Redesigning a minibinder for a DUF3127 protein

The target was a DUF3127 domain-containing protein from Bacteroidota.

Target sequence: MELTGTVIALLPEVTGQGKNGMWRKQEFILEIPSQYPKKVCISLWGDKIDQADLQINQSVTASIDIESREYNSRWYTEVKAWKVDKATSGGSSSSAGGSPLPPVTTFTEDESDDLPF

Starting minibinder: SELERAYREVVRVVNEFMDGELSPAESRRRINDAFDRFQEVYDREGSSEEDERLLHNAMSLVFWVLEELDQ

Backbone model:
Amino acid sequence: MELTGTVIALLPEVTGQGKNGMWRKQEFILEIPSQYPKKVCISLWGDKIDQADLQINQSVTASIDIESREYNSRWYTEVKAWKVDKATSGGSSSSAGGSPLPPVTTFTEDESDDLPF
Amino acid sequence: SELERAYREVVRVVNEFMDGELSPAESRRRINDAFDRFQEVYDREGSSEEDERLLHNAMSLVFWVLEELDQ
Repeated sequence: MELTGTVIALLPEVTGQGKNGMWRKQEFILEIPSQYPKKVCISLWGDKIDQADLQINQSVTASIDIESREYNSRWYTEVKAWKVDKATSGGSSSSAGGSPLPPVTTFTEDESDDLPF
Repeated sequence: SELERAYREVVRVVNEFMDGELSPAESRRRINDAFDRFQEVYDREGSSEEDERLLHNAMSLVFWVLEELDQ
């Protein structure tokens, strides 16, 4: 399944490390052009983050998988990209729906969980 | 905080899974149990943007582990 849109936000990358390996995840917000533009939060894992090399305001096509799981009578849905291609669509909307968002400061979380209260 | 401790349990199970210390069946059970406990704490106490970030990260880790197990 593919979604095409504009990257409007990059969320902080999160990492963790065990003894024999590490994991990396970064979420980004893709705005899908339409009469009523929609926003989708999409996750990237591992080397896909570096391969995508996302920048705010880029037009991209994300190849995604969508899955839901139930926990304690609540359904959670994840949208995960396994590939992101730079799209050639040049500003499909003549008017973006707002000011550019300020950059999100990137923080690396430690697997030791030294997070503040 | 209780939420932070529950998040660390999810991460710990993920790391044990990556280290090859758990059978597939144990990995599935442990990750589901750890997230259930995290969600219970989140539903009682979670409210900040940081708490929401922990929830999103915990959920994503669970999905990743379960997807690896389903291969």

Nothing here was measured in a lab: the structures and the effects on binding were all computed predictions.

The first design made two changes to the binder, Asp19→Ala and His56→Arg. Asp19, in helix 1, had hydrogen-bonded to the backbone of target Lys19 and Asn20, while His56, in helix 3, had only grazed target Lys25 and Glu27. Basically, the pair pushed predicted binding upward, and this design became the incumbent, the best so far and the base for further changes. Arg56 formed a salt bridge with target Glu27 and lay against Cys41, whereas Ala19 kept little contact. A long, positive side chain reaching an acidic partner was a plausible source of the gain, though neither change was tested alone.

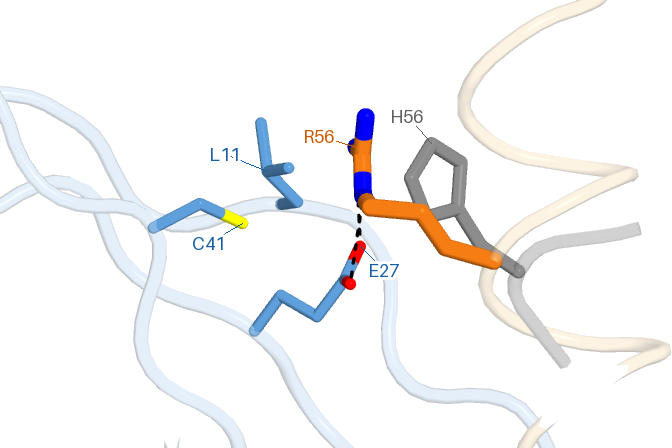
His56→Arg, with the old side chain in gray, the new one in orange, and target Leu11, Glu27 and Cys41 in blue. Dashes in these pictures mark polar contacts in a single prediction; some don't hold up in repeat predictions, and the text doesn't count them.

The next design combined Val14→Pro in helix 1 with Phe63→Gln in helix 3. The valine had rested on target Trp23, and the phenylalanine on target Arg69, Tyr71 and Tyr76. With these changes, the binder was predicted to grip the target far worse than the incumbent. No reliable bound structure emerged. Proline can disrupt a helix and glutamine lacks a broad aromatic face, so either could have been responsible.

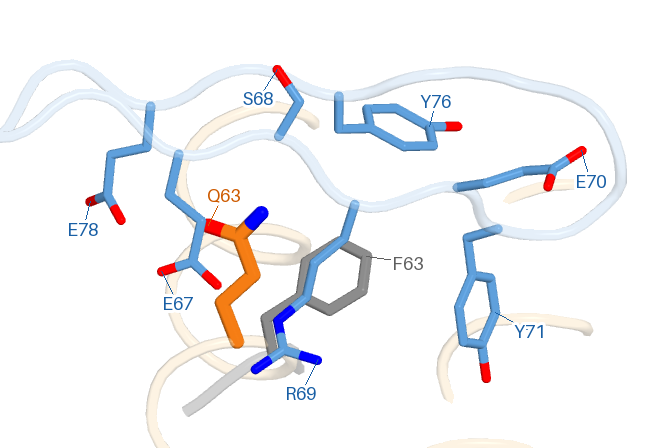
Phe63→Gln, with target residues including Arg69, Tyr71 and Tyr76.

Leu55→Phe and Glu67→Phe came together in helix 3. Leu55 had touched target Tyr76, and binder Glu67 had formed a salt bridge with target Arg69 while sitting near the target's own Glu67. When assessed, this binder fell far short of the incumbent in predicted binding. Its placement was too uncertain to read contacts from, leaving the added bulk and the removal of a salt bridge as possible causes.

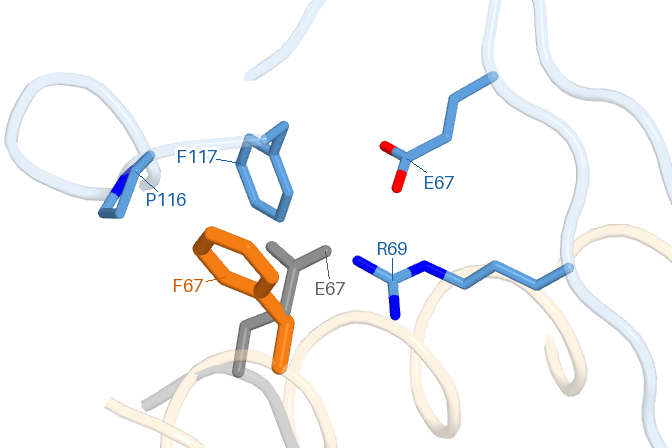
Binder Glu67→Phe, with target Glu67, Arg69, Pro116 and Phe117.

Another design paired Met18→Trp with Ser60→Trp. Met18, in helix 1, had brushed target Gly18, Lys19 and Trp23. Ser60, in helix 3, had hydrogen-bonded to target Lys25 and Glu78 and nestled against Trp45. The two tryptophans drove predicted binding sharply downward, and no dependable complex was found. A large ring probably suited the serine's snug polar site poorly, although position 18 may have contributed.

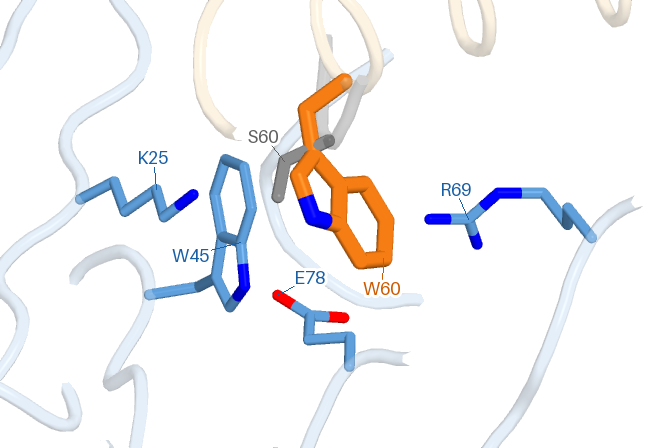
Ser60→Trp, with target Lys25, Trp45, Arg69 and Glu78.

Gln39→Trp replaced a helix 2 residue that had leaned on target Tyr71 and hydrogen-bonded to Asn72 and Tyr76. With this change, the modelled grip was worse than the incumbent's. Trp39 spread across target Tyr71, Asn72, Arg74 and Tyr76 but made none of the glutamine's hydrogen bonds, and binder Asp36 lost its bond to target Asn72. Extra packing, even with new contacts from helix 1, apparently did not repay those polar losses.

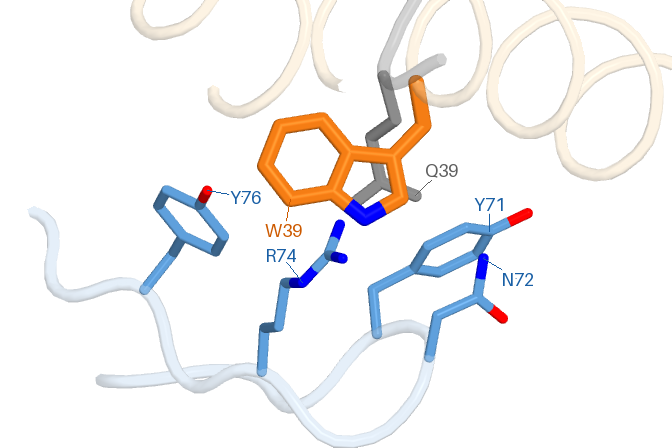
Gln39→Trp, with target Tyr71, Asn72, Arg74 and Tyr76.

Leu61→Trp altered a helix 3 residue that had sat against target Trp23 and Trp45. On assessment, the binder was predicted to underperform the incumbent. Trp61 kept target Trp23 but traded Trp45 for Thr15 and Gly16. The binder shifted, and its Ser60 lost the hydrogen bond to target Glu78, suggesting that tryptophan was too large for the space leucine had filled.

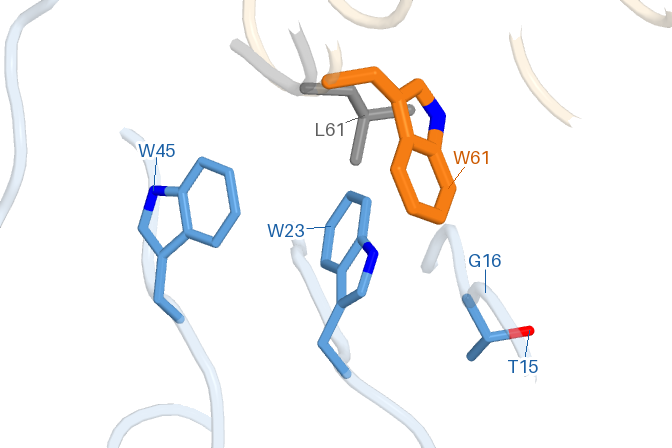
Leu61→Trp, with target Thr15, Gly16, Trp23 and Trp45.

Next came Met18→Tyr with Asp36→Gly. Met18 had only skimmed the target, while Asp36, in helix 2, had lain against target Tyr71 and hydrogen-bonded to it and Asn72. Together, the changes pushed computed binding below the incumbent's. Tyr18 hardly reached target Asn20, and Gly36 scarcely met target Asn72. Salt bridges gained by helix 3 did not make up the difference. Glycine offers little packing surface and tends to loosen helices, but its effect could not be separated from the tyrosine's.

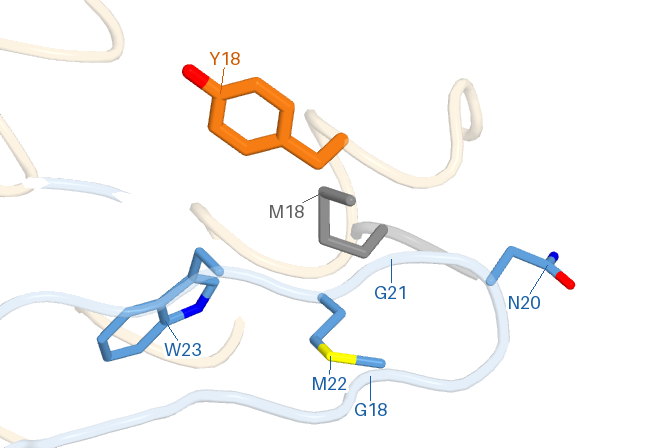
Met18→Tyr, with target residues including Gly18, Asn20 and Trp23.

Arg8→Gln and Leu55→Gln followed. Arg8, in helix 1, had no lasting target contact in the incumbent, and Leu55 had touched target Tyr76. With both glutamines, the binder was expected to grip better, and it became the incumbent. Gln8 also lacked a steady partner, and Gln55 only grazed target Arg74 and Tyr76, so their own contacts did not explain the gain. It may have been indirect: binder Asn15 gained a hydrogen bond to the backbone of target Gln17, and binder Asn57 settled against target Val14.

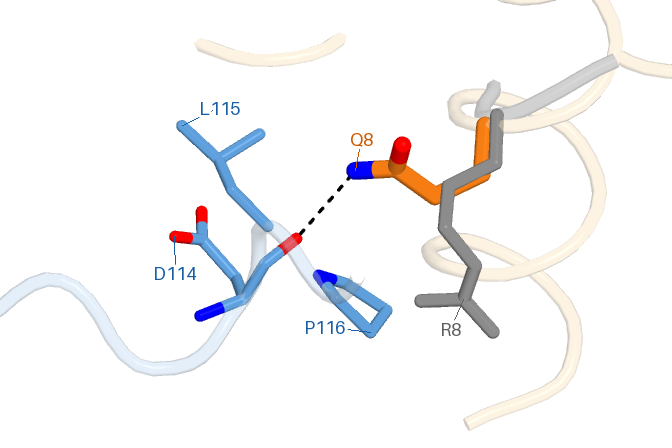
Arg8→Gln, with target Asp114, Leu115 and Pro116.

The next design made Arg56→His and Met59→Phe in helix 3. Arg56 had paired with target Glu27 and touched Cys41, and Met59 had rested on target Tyr76. Once assessed, the binder trailed the incumbent by a wide predicted margin, and it could not be placed with confidence. Giving up the arginine's salt bridge probably hurt. Yet the starting binder had docked with His56, so the rigid ring at position 59 may also have mattered.

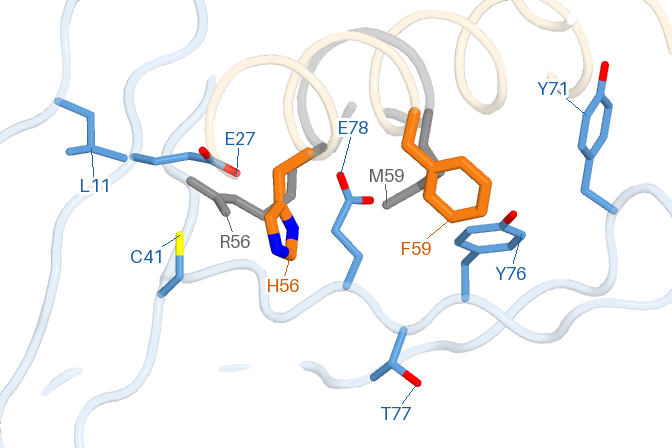
Arg56→His and Met59→Phe, with target residues including Glu27, Cys41, Tyr76 and Glu78.

Asp36→Pro changed the helix 2 residue that had hydrogen-bonded to target Tyr71 and Asn72. Basically, proline pushed predicted binding upward, and the change was carried forward. Pro36 sat against target Tyr71. Binder Asn32 lost a backbone hydrogen bond with that tyrosine, but binder Gln39 now pressed on target Arg74 and Tyr76, and binder Met59 on target Glu78. Although proline is usually risky in a helix, its ring pairs well with aromatic faces, which may have outweighed the lost hydrogen bonds.

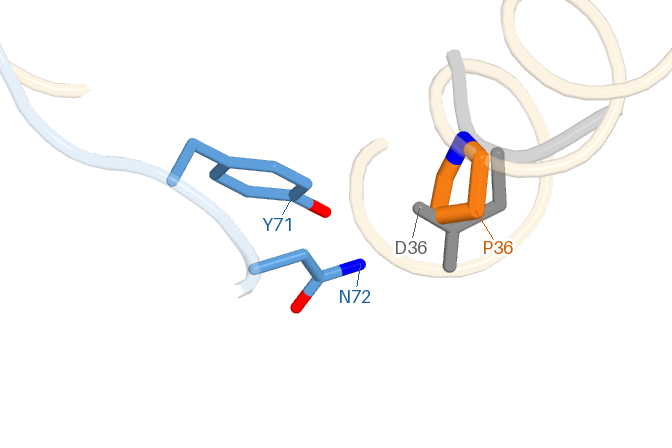
Asp36→Pro, with target Tyr71 and Asn72.

Glu67→Asp shortened the binder side chain that had bridged to target Arg69 while lying close to target Glu67. With aspartate, the modelled grip was about the same, and the incumbent stayed. The salt bridge survived, the like charges were no longer close, and binder Arg53 reached target Leu11. Either acid seemed adequate here, and the nearby negative charge was probably a minor cost.

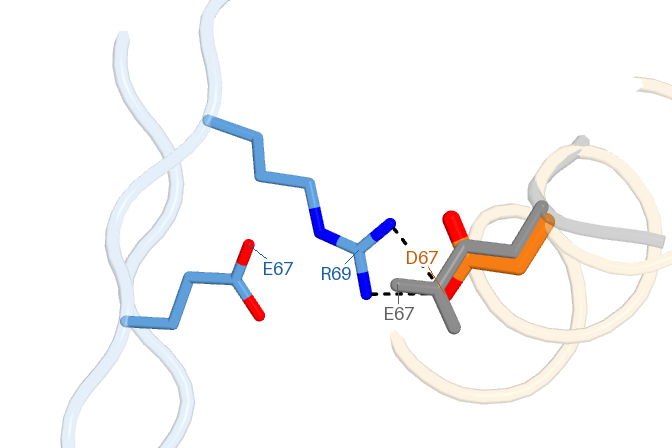
Binder Glu67→Asp, with target Glu67 and Arg69.

Tyr7→Phe removed a hydroxyl from a helix 1 residue with no persistent target contact. When assessed, this binder was predicted to outperform the incumbent, and it took over. Phe7 lay against target Val14, and binder Arg53 met target Leu11. A wholly nonpolar ring likely made a better neighbor for the hydrophobic valine.

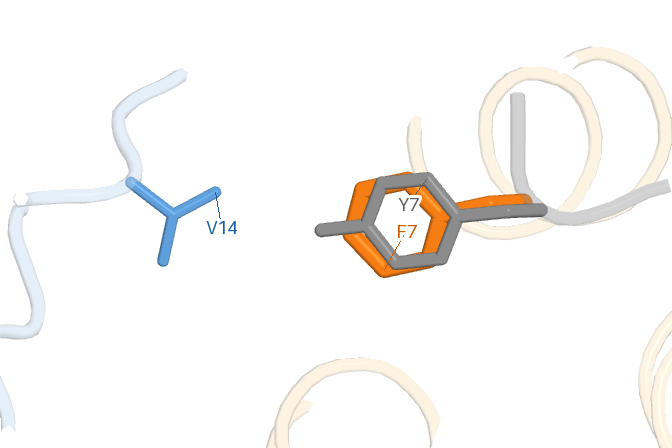
Tyr7→Phe, with target Val14.

Arg56→Tyr was tried alone. The arginine had formed a salt bridge with target Glu27, touched Cys41 and made a backbone hydrogen bond with Lys25. The change sent computed binding far below the incumbent's, leaving no trustworthy bound arrangement. Tyrosine, like the mostly neutral histidine, lacks arginine's flexible reach and steady positive charge, which strengthened the case that the pairing with Glu27 mattered.

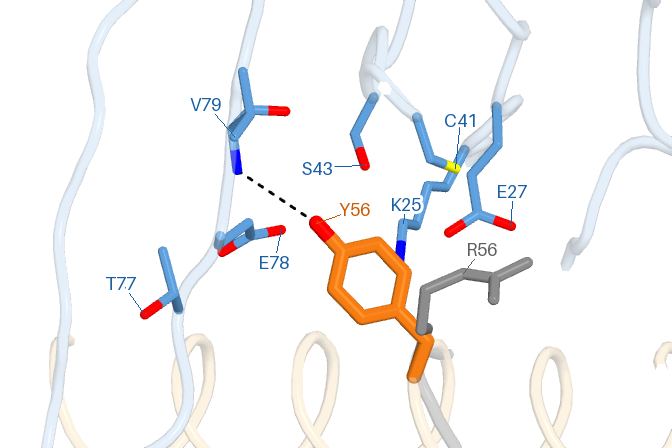
Arg56→Tyr, with target residues including Lys25, Glu27 and Cys41.

Another design joined Asp43→His in helix 2 with Leu66→Ile in helix 3. Asp43 had formed a salt bridge with target Arg74, and Leu66 had touched target Tyr71. With this pair, the binder was predicted to hold on less well than the incumbent. Ile66 still met Tyr71, but His43 found no stable partner, and binder Phe35, Arg56 and Met59 each lost some contact. The missing salt bridge was a likely cause, though isoleucine's different branching could have contributed.

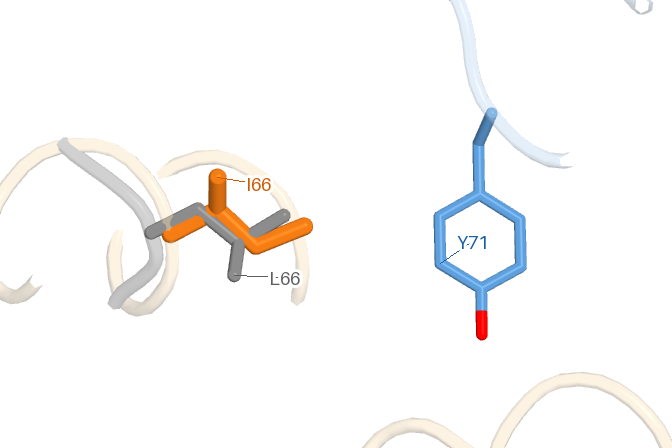
Leu66→Ile, with target Tyr71.

Phe35→Tyr came with Leu66→Gly. Phe35, in helix 2, had lain against target Tyr71 and Tyr76, and Leu66 against Tyr71. On assessment, the design underperformed the incumbent in predicted binding. Tyr35 kept Tyr71 but exchanged its packing against Tyr76 for a hydrogen bond. Gly66 and Pro36 were out of contact with Tyr71, although binder Met59 and Val62 now reached it. Disturbed packing around the target's tyrosines may have been the cost, with either change a candidate.

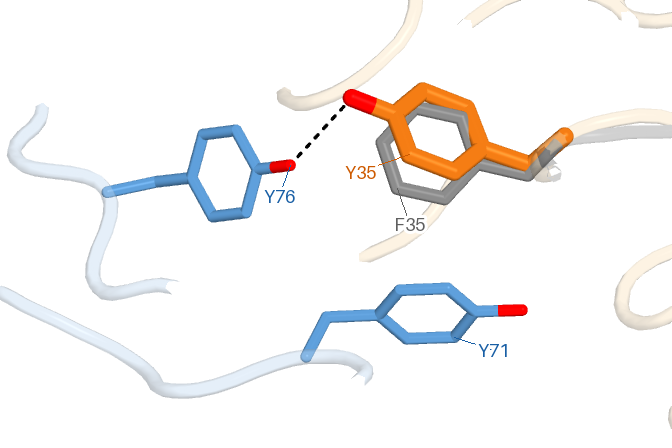
Phe35→Tyr, with target Tyr71 and Tyr76 and the old binder laid onto the new pose.

Asn15→Leu replaced a helix 1 residue that had rested on target Gly16 and Gln17 and hydrogen-bonded to the Gln17 backbone and to Trp23. Basically, leucine pushed predicted binding steeply downward from the incumbent. Leu15 made no lasting contact and the binder shifted, pulling its Phe7 and Asn57 off target Val14 and its Trp64 off target Trp45. Leucine is close to asparagine in size, so the amide's hydrogen bonds had probably anchored this edge of the interface.

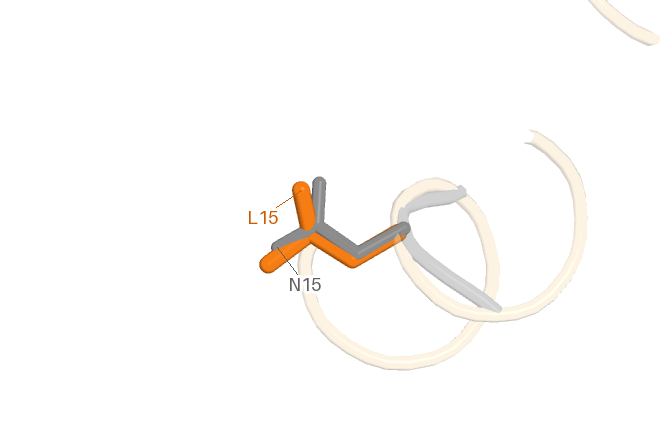
Asn15→Leu, with the old binder laid onto the new pose and no target residue close enough to draw.

The best design overall was the one that added Tyr7→Phe to Arg8→Gln, Asp19→Ala, Asp36→Pro, Leu55→Gln and His56→Arg. It was predicted to bind far better than the start, with a confidently modelled interface.

Final minibinder: SELERAFQEVVRVVNEFMAGELSPAESRRRINDAFPRFQEVYDREGSSEEDERLQRNAMSLVFWVLEELDQ

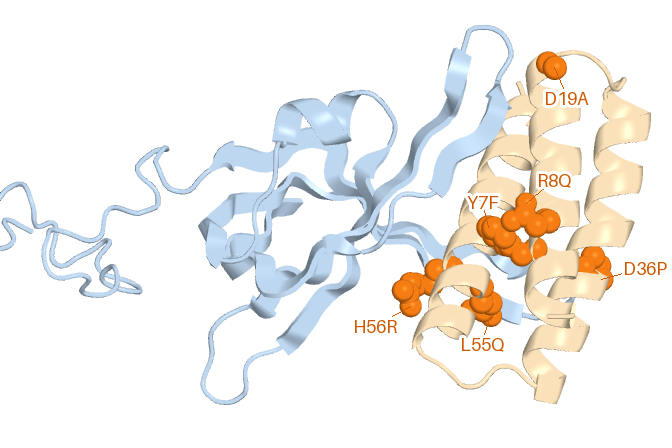
The whole final complex, with the target in pale blue, the binder in pale orange and the side chains that differ from the start as orange spheres.

Along helix 3, the predictions favored a long, positive Arg56 facing target Glu27, a small, polar Ser60 bonding to target Lys25 and Glu78, and a medium-sized, nonpolar Leu61 that joined binder Trp64 against target Trp23 and Trp45. On helix 1, they favored a hydrogen-bonding Asn15 beside target Gln17 and Trp23, and a nonpolar ring at position 7 against target Val14.

Around target Tyr71 and Tyr76, the preferred binder offered a nonpolar surface of Phe35, Pro36, Met59, Phe63 and Leu66, plus a hydrogen bond from Gln39. Acids at binder positions 43 and 67 met target Arg74 and Arg69, with aspartate or glutamate serving about equally at 67. Support for positions 35, 43, 59, 60, 63 and 66 was less direct, since they were only changed in pairs.

What the predictions most clearly disfavored was tryptophan at 39 or 61, tyrosine in place of Arg56, and leucine in place of Asn15. Designs that introduced glycine also lost ground. Overall, they favored side chains that matched the local size and polarity over ones that simply added hydrophobic bulk.